Q: The target is a JAB domain-containing protein from Pseudomonadota: MRIEITPDVKVTLRRSLRAAGRREIGGVLMGEQIEPGHFRVVDMSVDNETGGRAHFVRSPEAHADALDAFFRRTENEYERFNYLGEWHSHPRFPVTPSVQDAASMVDLVHGERGIDFAVLLIVRLDWWRWIASSCTLFHRGHQPSVVEILEG

The starting minibinder is: RIKIKELANKNYTLEEYKKIFEETWKKVQELLKEVPNAEQQRKEAEQLRDEIIELIKKTNDKNYIKLNVIKMHLVQMLKIIEELEKKLQ

Backbone model:
């Protein structure tokens, strides 16, 4: 799987990470399917009020208003525009998932919520400008795998 | 040494990850002796090393979640190697 992040999402991400400082923040990712196995992150929610990493992984429902607004704006074209996964920051840590992060995402895609796959995007703001990142795909019935983040 | 795309695209046994880690960490140590002013890279690589060591102690070939976390840590360590190599050029 490959993902790209739109310039608008990158701008929002930098602003949010700058404002959060050393606090961990996160949210849900909303994507556009360009072709099978290739997605664009075209929107995201930002939760500045919850400091726990595990809280975001459990809670697509906690960002339901952002998802509903996204679906209205994209005219309910669910096959093209939909929930893609979750993101959070590691402001002072490697941008790799913890065992807890990975376990929570496995539970999400094996649960009864009708989510068969989701990505976890972990980010860190370096030098107040550069976004370091990693992305992991979680897919029902499959081992987790690395997602390639496209630069462009 | 193993390439990032090769590591990313295959599933390995715990014993294979141990070998990849040993070779990757050895390369990091060699580069850190030659690259001045690499404190950020050294600090991050040492944190990844410590986490990989703990994961290896606590996992087996059946724990695909922990094996995937080891893989992700090794991918990040290989990225640090690439950063260090660019600084030598």

A: Every structure and every effect on binding discussed here is computed rather than measured.

Q: Binder residues L55 and K79 only graze the target's V99 and S133, respectively. Could you tell me whether L55F with K79N makes a weaker binder?

A: Yes, it is predicted to be far weaker, with no reliable placement on the target. Phenylalanine may be too bulky at 55, but either mutation could be responsible. The starting design remains the current lead.

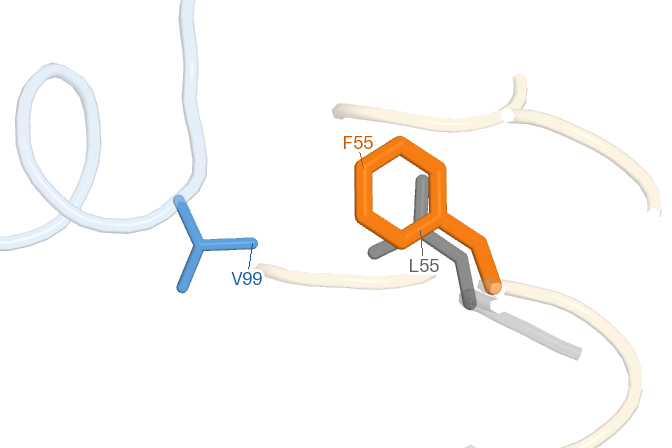
L55F beside target V99, with the old side chain gray, the new one orange and the target blue. Here and below, any dashes link polar atoms that lie close in one sampled model; a bond that most other predictions lack is treated as absent in the text.

Q: The binder's H73 and Q76 both rest against target T96. Is a design with H73Q and Q76I likely to gain or lose affinity?

A: It is predicted to lose a great deal, so both mutations are dropped. No dependable bound structure emerges, perhaps because replacing both residues spoils the fit around T96.

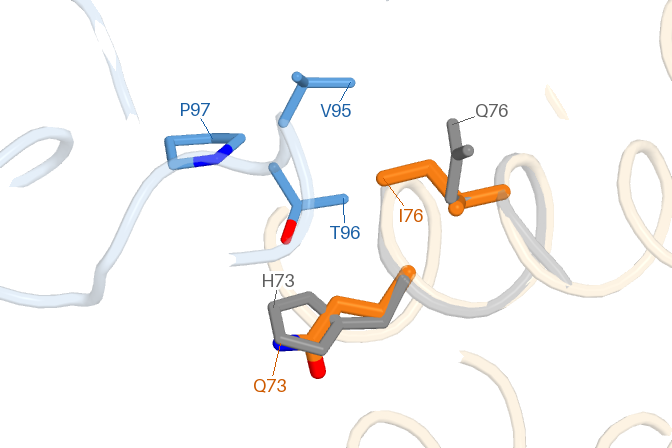
H73Q and Q76I overlaid on the earlier pose, near target V95, T96 and P97.

Q: Binder Y64 lies against target Q143 and P144, while binder L55 skims target V99. If we swap in L55M and Y64N, does the binder hold on any differently?

A: Not really; the modelled hold is about the same, and the current lead stays. M55 still skims V99. N64 gives up P144 but hydrogen-bonds to Q143, possibly an even trade.

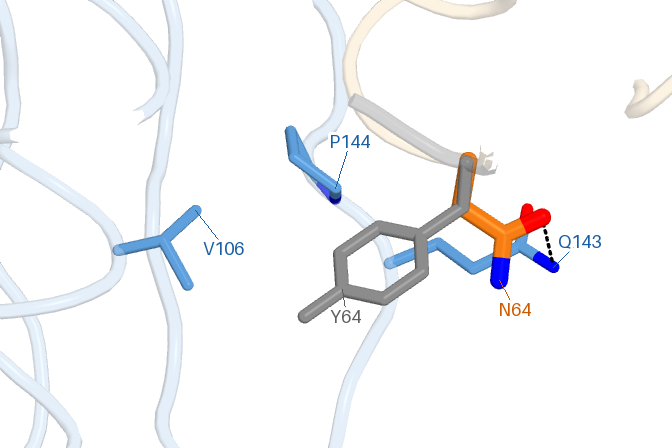
Y64N with target V106, Q143 and P144.

Q: Binder K3, in a loop, has no lasting target contact, and L55 has only its light touch on target V99. Does K3S with L55V gain or lose affinity?

A: It gains predicted affinity and becomes the current lead. Neither new residue adds a contact. Elsewhere, binder Q40 hydrogen-bonds to target W127 and binder Q76 to the target's S133 backbone, while binder N11 loses its bond to target Q143. The benefit may therefore be indirect.

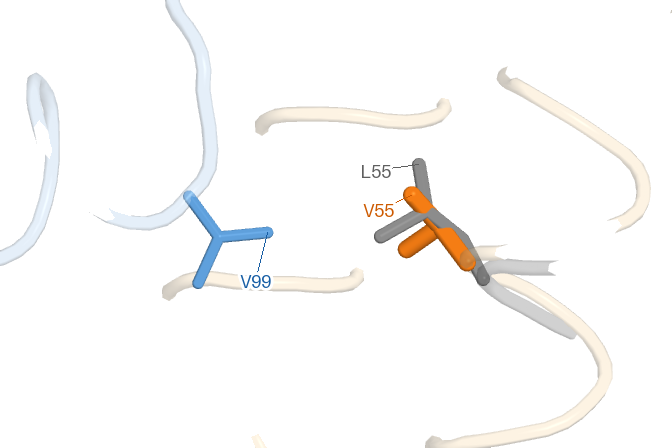
L55V beside target V99.

Q: Binder E51 just brushes target P94 and T96. Does E51D cost us anything in binding?

A: No, computed binding holds about level, and the mutation is not kept. The shorter D51 has no stable target contact, while binder N11 regains its bond to target Q143. The glutamate's light touch probably contributes little.

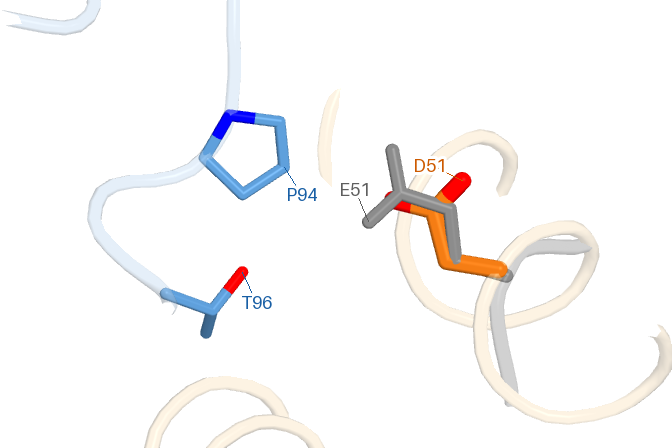
E51D near target P94 and T96.

Q: In the current lead, Y64 leans on target Q143. Suppose I claim that Y64I makes a better binder. Do you agree?

A: I disagree; the prediction is about equal, so Y64 stays. I64 contacts target Q143 and P144, and binder N11 again bonds to Q143. An aromatic ring seems unnecessary for covering this target loop.

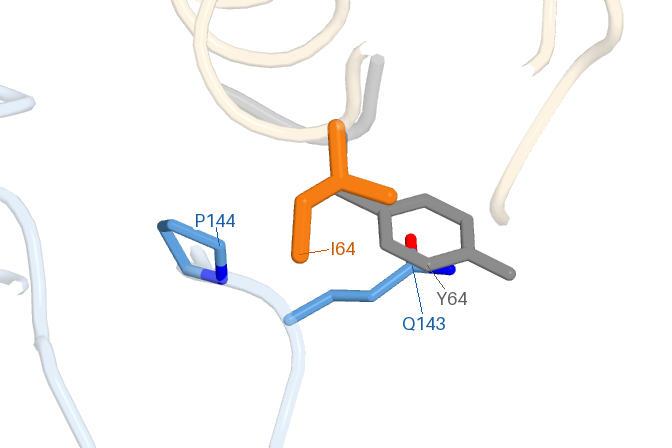
Y64I with target Q143 and P144.

Q: Binder E44 forms a salt bridge with target R124. I wonder whether E44D weakens binding.

A: It is predicted to strengthen it, in fact, and this design becomes the current lead. D44 keeps the salt bridge. Binder K79 gains a hydrogen bond to the target's S133 backbone, while binder Q40 loses its bond to target W127. Aspartate offers the same charge on a shorter arm, so it may sacrifice less flexibility to pair with the arginine.

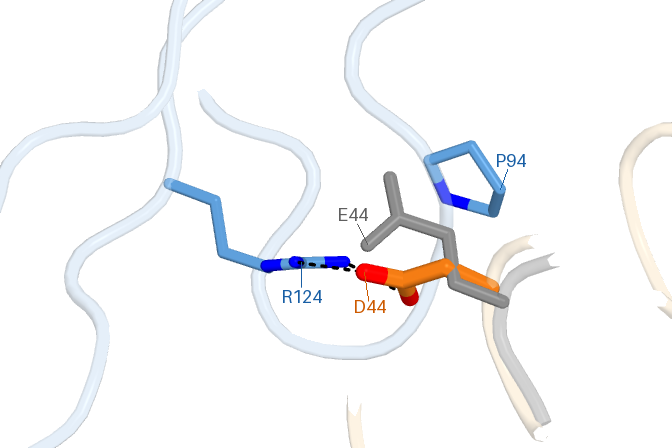
E44D with target P94 and R124.

Q: Binder V55 hardly reaches target V99, and binder V75 has no consistent target contact. How do you assess V55L with V75I: a likely gain or loss?

A: A gain in affinity is expected, and both mutations pass into the current lead. The restored L55 remains marginal, but I75 now presses against target V146, which binder M72 stops touching. Isoleucine's extra carbon plausibly fills a hydrophobic gap, though its effect is not separated from that of V55L.

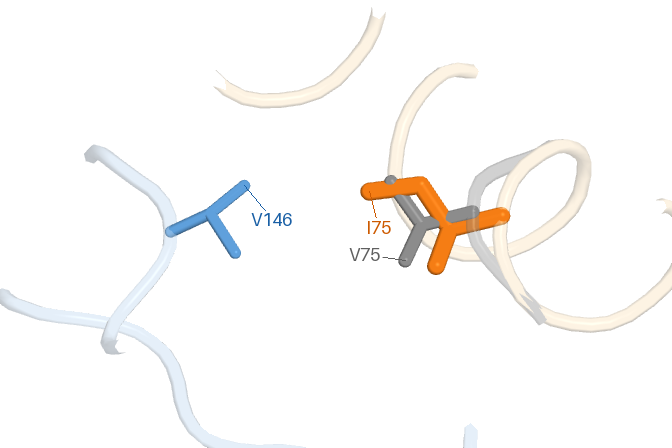
V75I beside target V146.

Q: Binder K66 lies along target V99, and binder N68 sits against target P144, hydrogen-bonding to its backbone. With K66N and N68R swapped in, does the hold change?

A: Yes, the modelled hold is much weaker, so neither is kept. R68 retains the backbone bond and adds one to target Q143, but N66 scarcely reaches V99. Binder I75 also loses target V146, and binder K79 loses its bond to target S133. Reduced cover of the two valines may outweigh the new contacts.

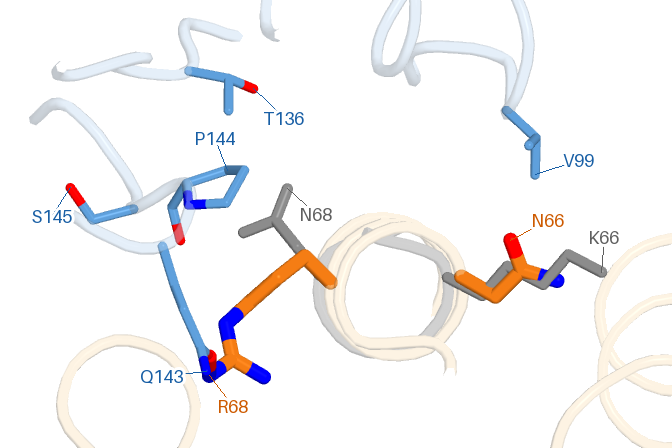
K66N and N68R with target V99, Q143 and P144.

Q: Binder M72 rests on target P97. Can you explain whether M72W gains or loses affinity against the current lead?

A: Neither; predicted affinity is conserved, and M72 stays. W72 reaches target P97, A102, T136, F138 and P144, but binder N68 loses its grip on P144 and binder I65 loses A102. The large ring seems to win contacts at its neighbours' expense.

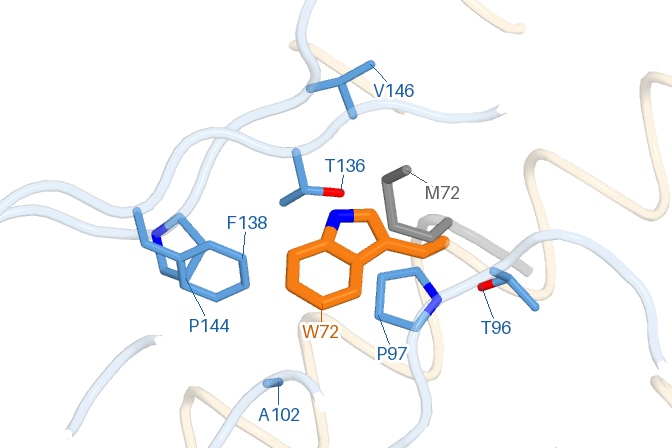
M72W among target P97, A102, T136, F138 and P144.

Q: Binder K66 contacts target V99, and binder K79 bonds to the target's S133 backbone. Do K66F and K79L cost any binding?

A: No real cost is predicted, and the current lead is unchanged. F66 still covers V99, while L79 makes no lasting contact and binder I65 loses target A102. Position 66 may need nonpolar surface more than charge, and both lysine's long stem and a ring supply it.

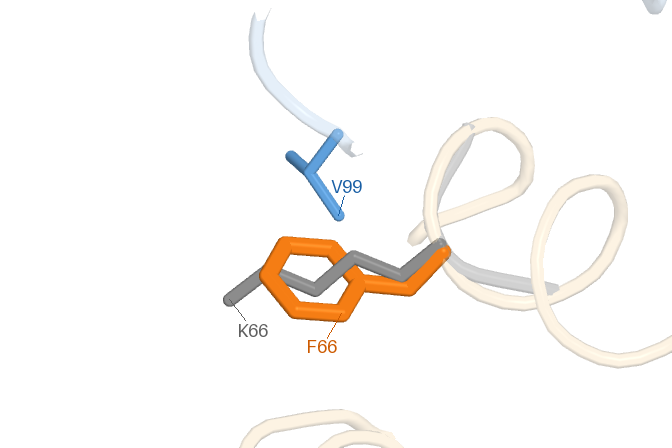
K66F beside target V99.

Q: Binder L48 meets target P94, and binder Y64 meets target Q143 and P144. My claim is that L48F with Y64E binds better. Agree or disagree?

A: Disagree; it is computed to bind far worse and is set aside. F48 touches target F93 and P94, and E64 hydrogen-bonds to Q143 but leaves P144. Binder D44 and Q47 both come off P94, and the salt bridge to target R124 breaks. The bulkier F48 may pry that patch apart, although the new charge at 64 could also hurt.

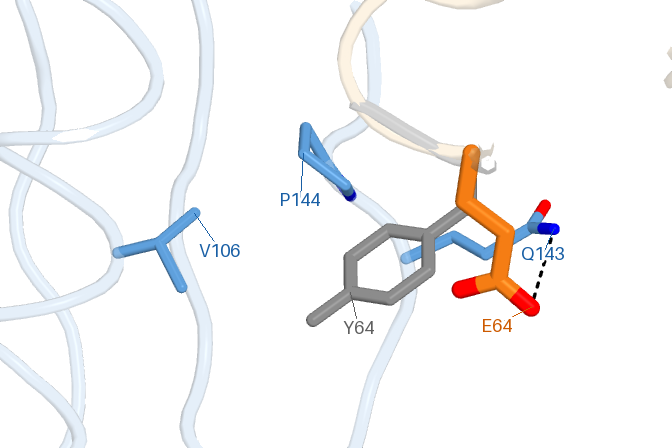
Y64E with target V106, Q143 and P144.

Q: Binder I65 nestles against A102, A103 and V106 on a target helix, with binder M72 on target P97. Might I65W with M72V give a weaker binder?

A: Yes, a much weaker one by prediction, so the current lead stands. There is no trustworthy pose to inspect. Tryptophan may be too large to fit against that helix, and valine may fall short of P97.

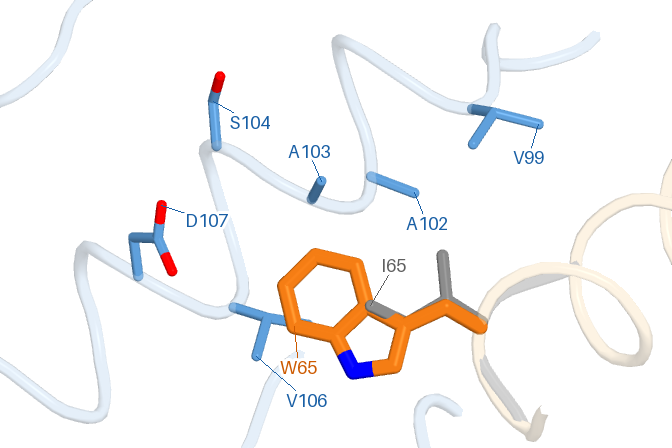
I65W overlaid on the earlier pose, near target V99, A102, A103 and V106.

Q: Staying with binder M72 and its contact with target P97, is M72N alone likely to gain or lose affinity?

A: It is expected to lose affinity and is not carried forward. N72 still touches P97, but binder Q76 slips off target T96. A polar amide is probably a poorer partner than methionine for the nonpolar proline ring.

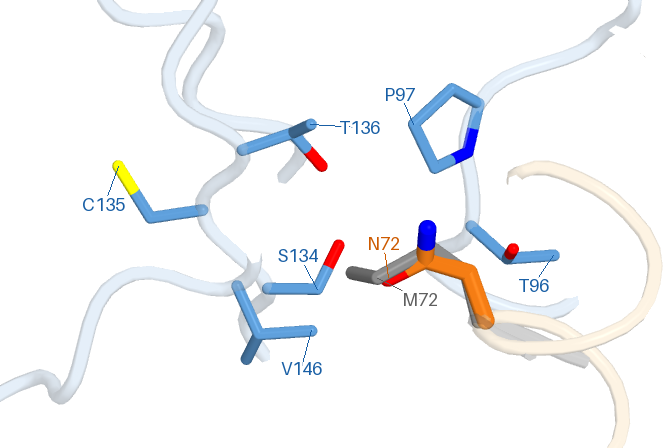
M72N with target T96, P97 and V146.

Q: Binder N68 hydrogen-bonds to the target's P144 backbone, and binder H73 touches and bonds to target T96. Does swapping in N68Y and H73R alter the hold?

A: Not really; it is modelled as much the same, so neither is adopted. Y68 spreads over target P144 to V146, bonding to target T136 and the S145 backbone. R73 stays against T96 and bonds to the target's P97 backbone. Offsetting this, perhaps, binder K43 nears the like-charged target R92, binder I65 loses target A102, and binder K79 loses its bond to target S133.

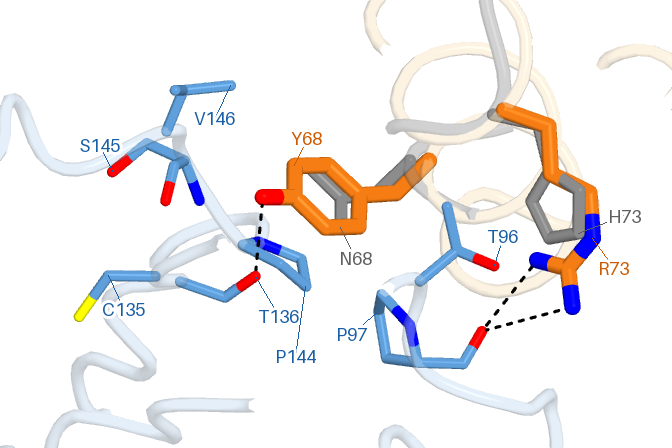
N68Y and H73R with target T96, P97, T136, P144, S145 and V146.

Q: Which design is best overall?

A: The one carrying K3S, E44D and V75I, with position 55 back to leucine. It is predicted to bind far better than the start, through a confidently modelled interface: RISIKELANKNYTLEEYKKIFEETWKKVQELLKEVPNAEQQRKDAEQLRDEIIELIKKTNDKNYIKLNVIKMHLIQMLKIIEELEKKLQ

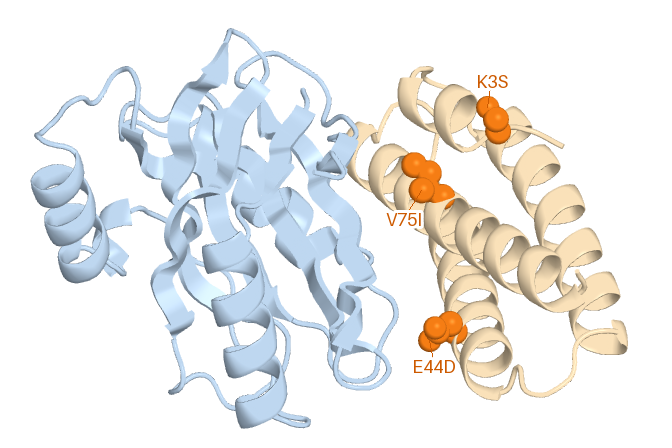
The final complex, with the target pale blue, the binder pale orange and the side chains from K3S, E44D and V75I as orange spheres.

Q: What does this target want from a binder?

A: The predictions favor nonpolar contacts along one binder helix: I65 against target A102, A103 and V106, V69 and a long or aromatic residue at 66 over target V99, methionine or tryptophan at 72 on target P97, and I75 on target V146. Polar side chains complete that face, with binder N68 bonding to the target's P144 backbone and binder H73 and Q76 meeting target T96. On the neighbouring binder helix, they favor Q47 and L48 on target P94 and a short acid at 44 for target R124. Binder positions 51 and 64 tolerate some variety.

They disfavor a small polar residue at binder position 72. Large rings at 48, 55 or 65 also look risky, as do H73Q with Q76I and K66N with N68R, though all of that evidence comes from paired mutations. Extra contacts bring no predicted gain in designs where bulkier side chains appear to displace established ones.